Mutations in a minibinder against SpoIIE

The target is Stage II sporulation protein E (SpoIIE) from Flavobacteriales.

Target sequence: MNIYSTIRIGDYHQNNCEDHLYINEYGKNMILCAVMDGCTTALESHFASTLVGKILKKICIEKGYKDFVDPESLDDIDESLKSILKNLLVELKNIKNALMLDTKELLTTMLIMLINKKSEEGIILAIGDGFAIVNGKKYEFDQDNKPDYLGFHLSEDFEKLYDSLEQKIKFNKVHDISIATDGIFTFEKLKPAKSKEAIDTIDFLTIENTDQGKGEMLHIKLKKLEHNYGLVPTDDLSIVRIIKTE

Starting binder sequence: GIRIYRIIVEVEFRGKTYSLLAILEEDDEDGDLRVPLKGNEQLEGLSARRKQKVRDLAREKAIKELEKIKNQ

Structure prediction before any mutation:
């Protein structure tokens, strides 16, 4: 599997990028990907999204240790995602209490994807707005301007919360899968264009697969959108795209 | 060269009025048009899709105003 990612500050932002992304192995058999969109009007606009990334790093380190101690364990994809989200919310609550944070300092969305590298089973879960495409099928998560953030869920009964989450997508095959923050919907023509032809920016980033190879496909595509079509995102953008190797 | 027009537009969205400055940049030779906007801090609190909706409305209104100016 080839994993591509990019992060870009929105063209109308003056401060730090409020988006964050995280990609790592989750034990021996899984890949964890997450994109986060921090939503605040304060100077600490990137704090919540960055904190989630650091907690996910800790969760992946701890999983690696567990697999080392018990290398024969078998992990179900649904139970693994449930455990990750539970641990994430517990850690966020602990940090909120330890630093005496206000809930408004923990306002971030998250799209999280977990894939078994061997079975090609996977799951995507969304808290808040965002975008996913699974083997050509597009999913737009739109809360109709009713914000939903990880920080709203720190005091809920986890089992009831998890069962109530409707924005879960299961799949059993990996061909071409992306998750993105909702900045993907915010491209505007703000730069000179070499081409007058229209382009579908979402399809270009998430379906079109020229420049497939190691590393920089999505970064190259963002540069082509800007330089050839004059198109840049006006809000922060984070994308992770996974394409099956031949 | 580039011709630059500066047009202030007011846009209503979900019961709120936003006042944005449209800077319309037009290429003299081929008419290529870009419409960067100023005043985007007013949109804080909206989702990215809702921010984009307000900007689209502002851009559309600014282009219509430019057309009126050119037809006088």
């Amino acid at each position: 599997m080839n994993i591509y990612s990019t992060i870009r500050i929105g063209d109308y932002h003056q401060n730090n990028c409020e988006d964050h992304l995280y990609i790592n192995e989750y034990g021996k058999n899984m890949i964890l990907c997450a994109v986060m969109d921090g939503c605040t009007t304060a100077l600490e606009s990137h704090f919540a999204s960055t904190l989630v990334g650091k907690i996910l790093k800790k969760i992946c380190i701890e999983k690696g240790y567990k697999d080392f101690v018990d290398p024969e364990s078998l992990d179900d994809i649904d139970e693994s995602l449930k455990s990750i989200l539970k641990n994430l919310l517990v850690e966020l609550k602990n940090i909120k209490n330890a630093l005496m944070l206000d809930t408004k300092e923990l306002l971030t969305t998250m799209l999280i994807m977990l894939i078994n590298k061997k079975s090609e089973e996977g799951i995507i879960l969304a808290i808040g707005d965002g975008f996913a495409i699974v083997n050509g099928k597009k999913y737009e998560f739109d809360q109709d301007n009713k914000p939903d953030y990880l920080g709203f869920h720190l005091s809920e009964d986890f089992e009831k919360l998890y069962d109530s989450l409707e924005q879960k997508i299961k799949f059993n095959k990996v061909h071409d899968i992306s998750i993105a923050t909702d900045g993907i919907f915010t491209f505007e023509k703000l730069k000179p264009a070499k081409s007058k032809e229209a382009i579908d920016t979402i399809d270009f980033l998430t379906i079109e697969n020229t420049d497939q190879g190691k590393g920089e496909m999505l970064h190259i595509k963002l540069k082509k959108l800007e330089h050839n079509y004059g198109l840049v995102p006006t809000d922060d953008l984070s994308i992770v795209r996974i394409i099956k190797t031949e | 060269g580039i011709r630059i027009y500066r047009i202030i537009v007011e846009v209503e969205f979900r019961g709120k009025t936003y006042s944005l400055l449209a800077i319309l940049e037009e290429d003299d030779e081929d008419g290529d048009l870009r419409v960067p906007l100023k005043g985007n801090e007013q949109l804080e609190g909206l989702s990215a899709r809702r921010k984009q909706k307000v900007r689209d409305l502002a851009r559309e209104k600014a282009i219509k105003e430019l057309e009126k100016i050119k037809n006088q």

All structures and effects on binding described here are computed, and none has been measured.

1. Arg34Phe is expected to reduce affinity relative to the starting design. The binder's Arg34, on its third strand, lies against the target loop formed by Leu190, Lys191 and Pro192. A phenyl ring might seem a reasonable partner for that surface, but the mutant cannot be placed on the target with confidence, so no particular contact can be blamed. The starting design remains the current lead.

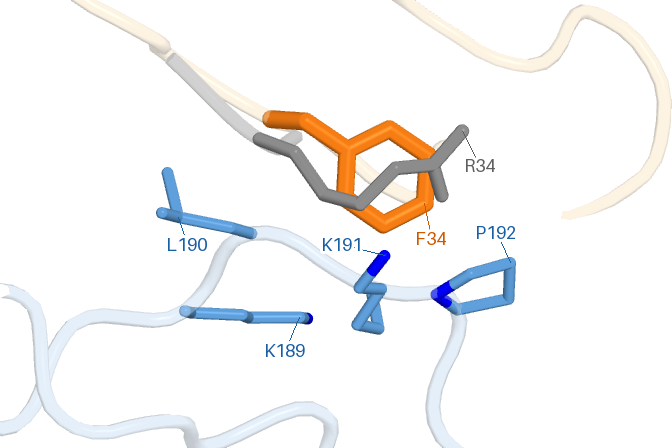
Arg34Phe beside target residues Lys189 to Pro192, with the old side chain in gray, the new one in orange and the target in blue. Each close-up shows one of several predicted models, with close polar atoms joined by dashes; a bond that most other predictions lack is treated as absent in the text.

2. Leu33Glu leaves predicted binding about the same and is not kept. Leu33, on the same strand, only grazes the target's Lys189, and the glutamate hydrogen-bonds to that lysine through the backbone, without forming a salt bridge. The binder's Asp32 gains a hydrogen bond to the target's Ala193 backbone, but Asp30 stops packing against target Lys196 and Arg34 comes close to the like charge of Lys189. These changes may simply cancel.

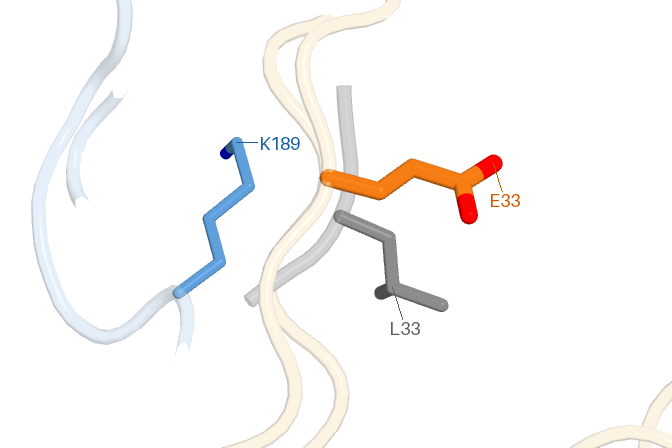
Leu33Glu and the target's Lys189.

3. Leu33Asp is strongly disfavored by the calculation, and Leu33 stays. No reliable bound arrangement emerges. Since glutamate is tolerated here, negative charge alone is an unlikely cause. Aspartate is shorter and generally a poor strand former, which might unsettle this part of the binder.

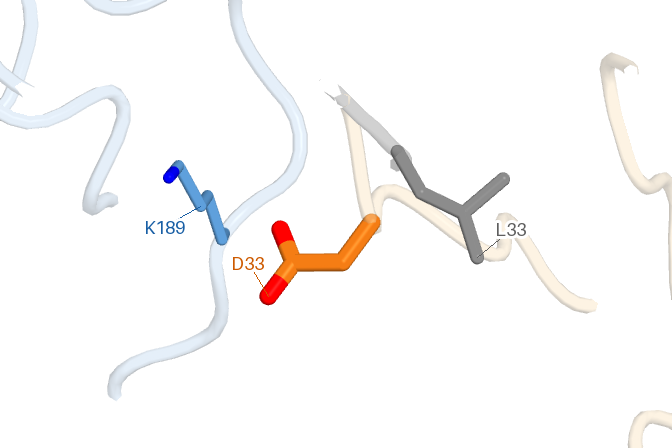
Leu33Asp and the target's Lys189.

4. Arg34Glu is expected to be a much weaker binder and is discarded. Arginine's packing against target residues 190 to 192 gives way to a complex too uncertain to interpret. With the target's Lys189 and Lys191 nearby, an acid looks attractive on paper, but neighboring opposite charges are evidently not enough.

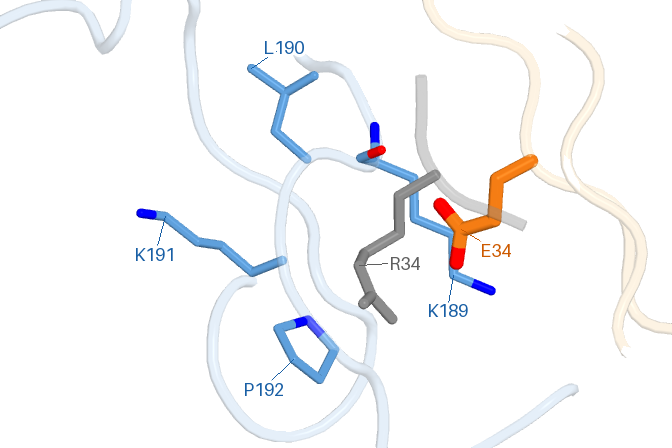
Arg34Glu with the target's Lys189, Leu190, Lys191 and Pro192.

5. With Pro36Leu, predicted binding is weaker, so the current lead stands. The binder's Pro36, further along the third strand, packs against the target's Leu190. Leucine is larger, yet makes only glancing contact with Leu190 and target Tyr12. It appears to give up proline's fit without reaching far enough to establish another.

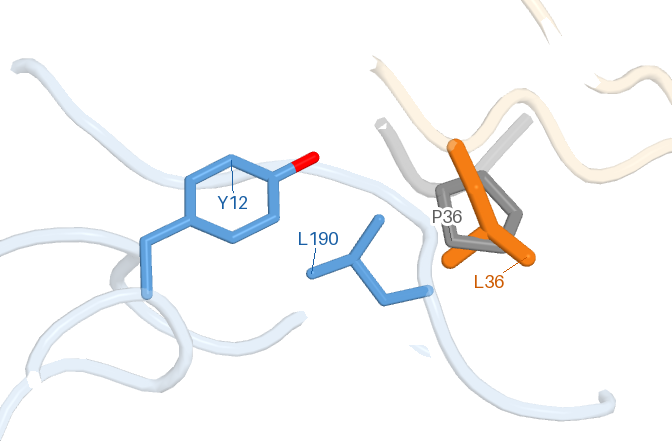
Pro36Leu with the target's Tyr12 and Leu190.

6. Arg34Thr is computed to be roughly neutral and is not adopted. Threonine keeps the packing against the target's Leu190 and Lys191 and exchanges Pro192 for Lys189, while the binder's Asp30 loses its packing against target Lys196. The position therefore seems not to require a positive charge. A small, branched residue that suits a strand does about as well.

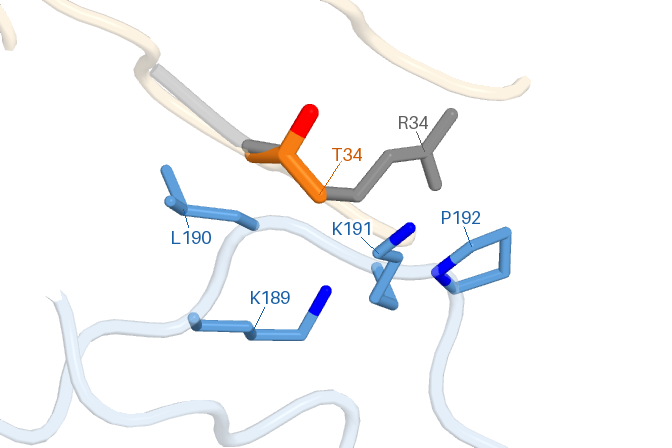
Arg34Thr next to the target segment from Lys189 to Pro192.

7. Ala48Gly has little effect on predicted affinity, and alanine is retained. Ala48, in the binder's helix, rests against the target's Asp182 and Asp235. Without the methyl group, that packing is replaced by a backbone hydrogen bond to Asp182. The binder's Arg55 gains a salt bridge to Asp235, while Gln52 loses its hydrogen bond to target Thr234, so the exchange looks about even.

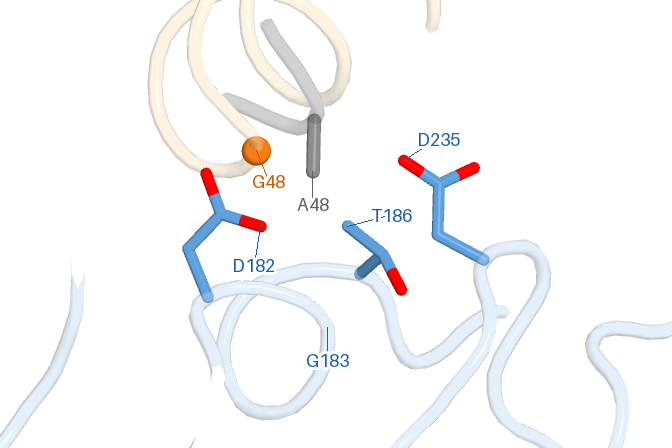
Ala48Gly with the target's Asp182, Gly183, Thr186 and Asp235.

8. Asn40Leu is computed to be unfavorable and is dropped. Both side chains pack against the target's Tyr12 from a binder loop, so the differences lie elsewhere. The binder's Leu37 loses its backbone hydrogen bond to Tyr12, and Ala48 and Gln52 lose packing against target Asp235 and Glu188, respectively. A new bond from Asp32 to the target's Ala193 backbone does not compensate. Asparagine may help the loop hold a shape that supports these contacts.

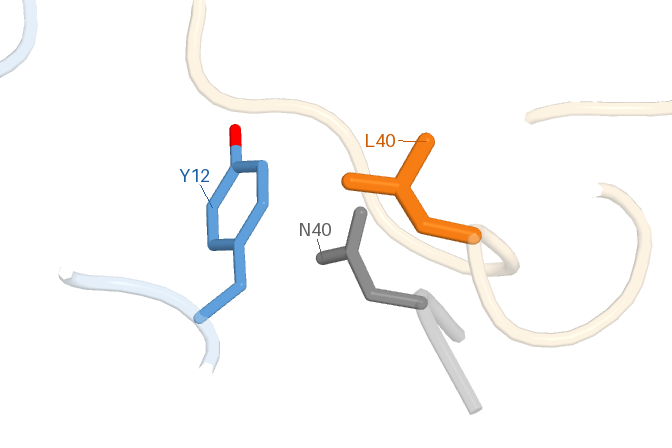
Asn40Leu and the target's Tyr12.

9. Ala48Tyr is expected to be a weaker binder and is also left behind. The ring still touches the target's Asp182 and reaches Asp142 and Phe185 in place of Asp235, and the binder's Glu44 gains a hydrogen bond to target Thr40. However, three binder arginines give something up: Arg14 its salt bridge to Asp144, Arg50 its salt bridge to Asp142, and Arg49 its packing against Phe185. The tyrosine probably competes for space that those arginines use better.

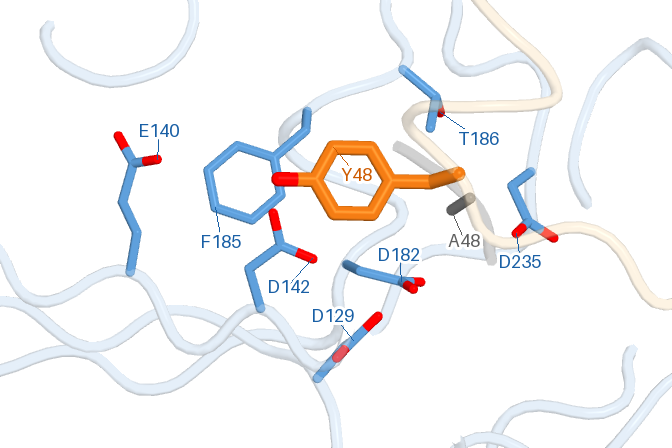
Ala48Tyr among target residues including Asp142, Asp182, Phe185 and Asp235.

10. For Arg34Tyr, predicted binding is much weaker, and the starting design is still the current lead. As with phenylalanine, no dependable model of the complex results. A six-membered ring, with or without a hydroxyl, fails to substitute for arginine along target residues 190 to 192, for reasons the contacts do not reveal.

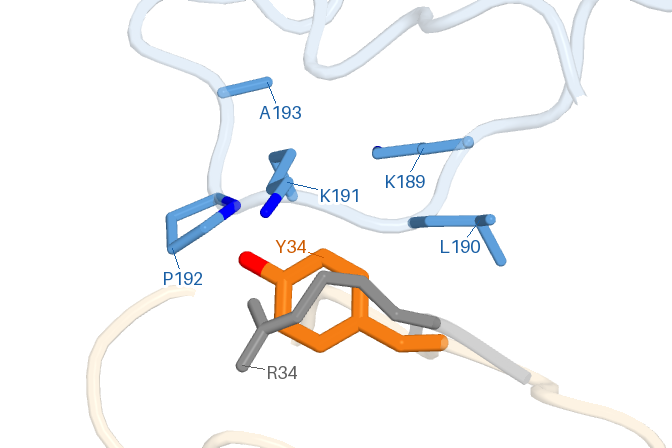
Arg34Tyr alongside target residues Lys189 to Ala193.

11. Gln52Ser is expected to enhance affinity and becomes the current lead. From the binder's helix, Gln52 packs against the target's Thr186 and Glu188 and hydrogen-bonds to Glu188 and Thr234. Serine keeps only the Thr186 packing and the Glu188 bond, and packing is also lost between binder Asp30 and target Lys196 and between binder Ala48 and target Asp182. On the third strand, however, Asp32 gains a hydrogen bond to the target's Ala193 backbone and Leu33 a backbone bond to Lys189. The shorter side chain may let the binder settle more comfortably while preserving a useful polar contact.

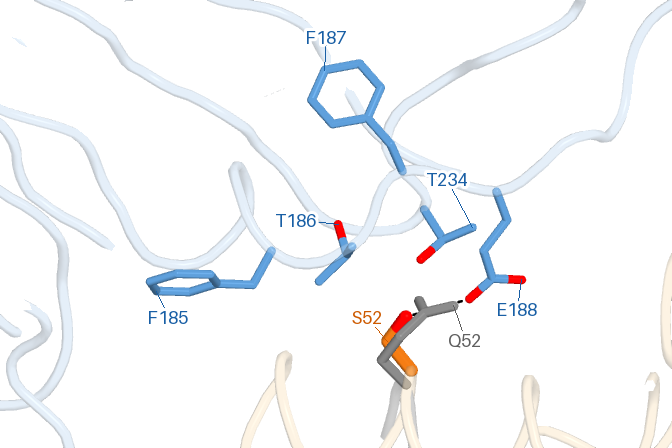
Gln52Ser with target residues Phe185 to Glu188 and Thr234.

12. Arg34Trp is favored by the calculation and joins Ser52 in the current lead. Tryptophan covers the target's Leu190, Lys191 and Pro192, as arginine does, and adds Lys189. Next door, the binder's Val35 forms a backbone-to-backbone hydrogen bond with Lys189, although Arg59 loses its packing against target Glu188. The broad indole plausibly lies well across the proline and the aliphatic parts of the lysines. Aromatic character alone cannot be the explanation, given phenylalanine and tyrosine, though those were tried before Ser52 was present.

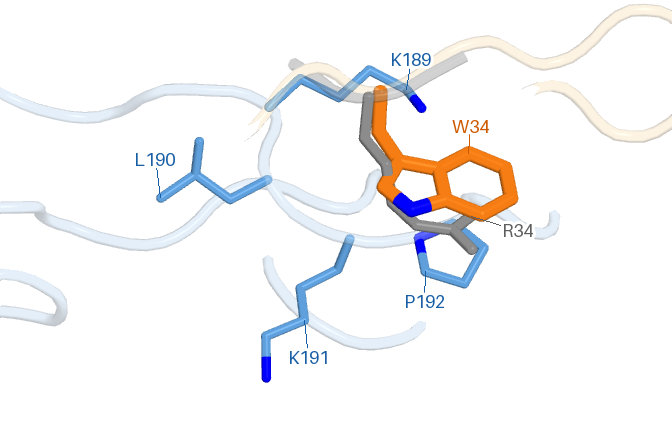
Arg34Trp with the target's Lys189, Leu190, Lys191 and Pro192.

13. Arg50Trp is expected to reduce affinity and is not carried forward. In the current lead, Arg50 extends from the helix to form salt bridges with the target's Asp142 and Asp144. Tryptophan gives up both and packs against target Asn145, to which the binder's Ser47 also gains a backbone hydrogen bond. Neutral contacts seem a poor replacement for a positive charge facing two carboxylates.

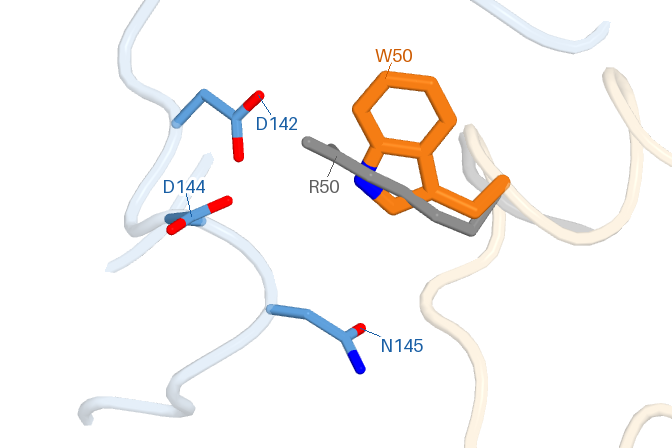
Arg50Trp with the target's Asp142, Asp144 and Asn145.

14. Asp32Phe is computed to be highly unfavorable, so Asp32 stays. The aspartate forms a salt bridge with the target's Lys189 and a hydrogen bond to the Ala193 backbone, whereas phenylalanine finds no consistent partner. Its binder neighbors suffer too: Asp30 and Leu33 lose their backbone bonds to target Lys196 and Lys189, respectively, and Trp34 no longer packs against Lys189. Ser52 picks up contacts with the target's Thr186 backbone and Glu188, to little avail. The carboxylate appears to anchor this whole stretch of the binder.

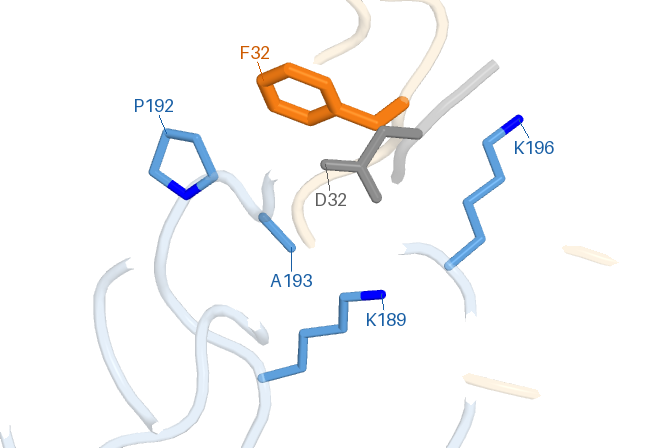
Asp32Phe with the target's Lys189, Pro192, Ala193 and Lys196.

15. Arg50Tyr is disfavored by the calculation, leaving the current lead unchanged. Tyrosine hydrogen-bonds to the target's Asp144 and packs against Asp144 and Asn145, and the binder's Ser47 again bonds to Asn145 through the backbone. Both salt bridges are nevertheless gone. Two different aromatic replacements now suggest that this acidic loop prefers a charged partner, even over one that offers a hydrogen bond.

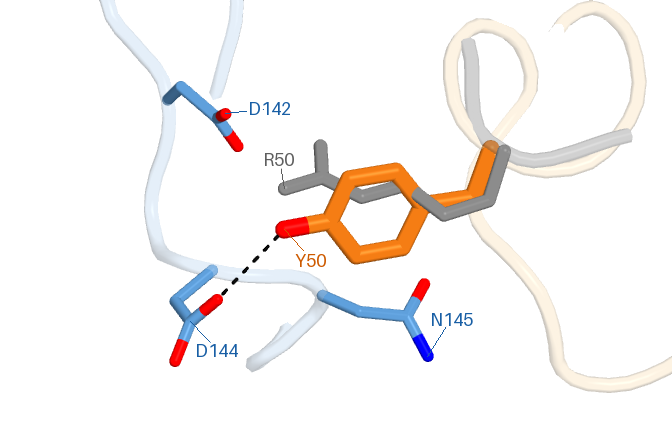
Arg50Tyr with the target's Asp142, Asp144 and Asn145.

16. Ala48Lys is expected to reduce affinity sharply and is rejected. In the current lead, Ala48 packs against the target's Asp235. Lysine keeps that contact, packs against Asp182, and forms salt bridges with target Asp37 and Asp182. Meanwhile, the binder's Val35 loses its backbone pairing with Lys189, and Arg50 loses its salt bridge to Asp142, as it does with Tyr48. A large residue here probably shifts the binder out of position, and partly burying a charge may add to the cost.

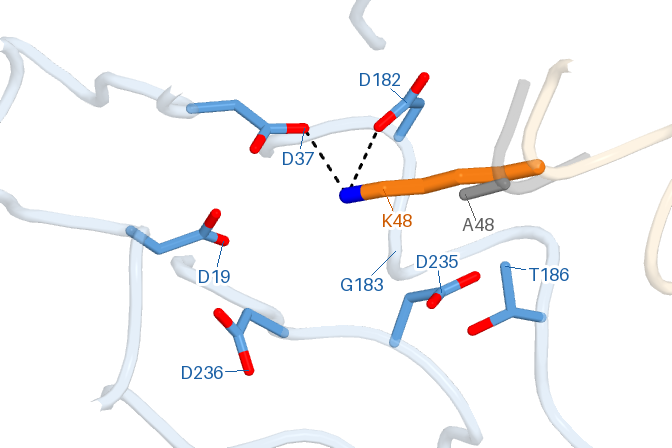
Ala48Lys among target residues including Asp37, Asp182 and Asp235.

17. With Pro36Arg, predicted binding is stronger, and the mutant becomes the current lead. Pro36 by now only brushes the target's Tyr12 and Leu190. Arginine packs against both and reaches target Asp11 to form a salt bridge, while the binder's Arg59 regains its packing against Glu188. Compared with the leucine tried on the starting design, arginine offers greater reach and a charged tip, which likely lets it use the hydrophobic surface and the acid together.

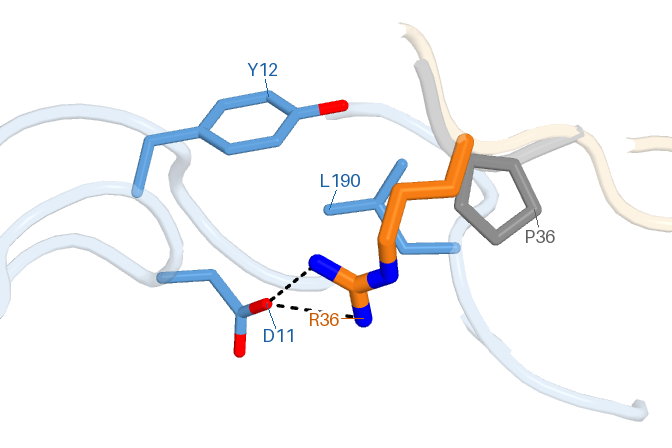
Pro36Arg with the target's Asp11, Tyr12 and Leu190.

The best design of the run carries Gln52Ser, Arg34Trp and Pro36Arg. It has a confidently modelled interface and is expected to be a much stronger binder than the starting design.

Final binder sequence: GIRIYRIIVEVEFRGKTYSLLAILEEDDEDGDLWVRLKGNEQLEGLSARRKSKVRDLAREKAIKELEKIKNQ

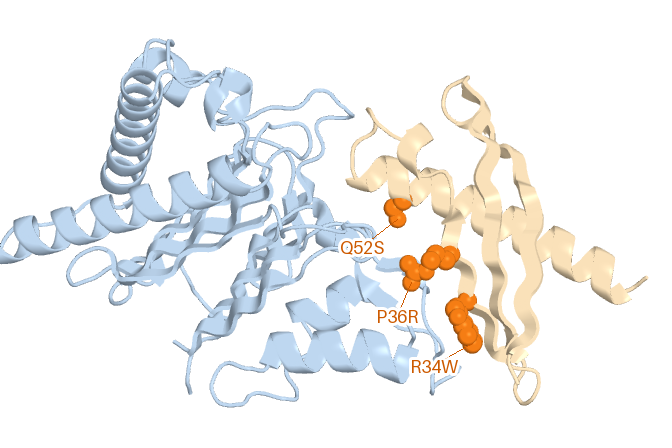
The final complex, with the target in pale blue, the binder in pale orange and the side chains that differ from the start as orange spheres.

Against this target, the predictions favor a binder that engages two surfaces. The third strand runs along target residues 189 to 193, with an acid at binder position 32 to hold Lys189 and the Ala193 backbone. Tryptophan does best at 34, where arginine and threonine are workable but phenylalanine, tyrosine and glutamate fare poorly. Position 36 benefits from a long, positive side chain that crosses Tyr12 and Leu190 to reach Asp11, and leucine is no substitute. Position 33 contributes through its backbone and accepts leucine or glutamate, but not aspartate. In the following loop, asparagine is preferred to leucine at 40.

The helix faces a largely acidic surface. There the predictions favor arginine at binder position 50 for the target's Asp142 and Asp144, a small hydrogen-bonding serine at 52 for Thr186 and Glu188, and nothing larger than alanine at 48. The binder's Arg14, Arg49, Arg55 and Arg59 also form salt bridges in the final model, though none was varied. The changes to avoid are aromatic rings in place of the charges at 32 and 50, and bulk at 48, where even new salt bridges come at the expense of contacts elsewhere.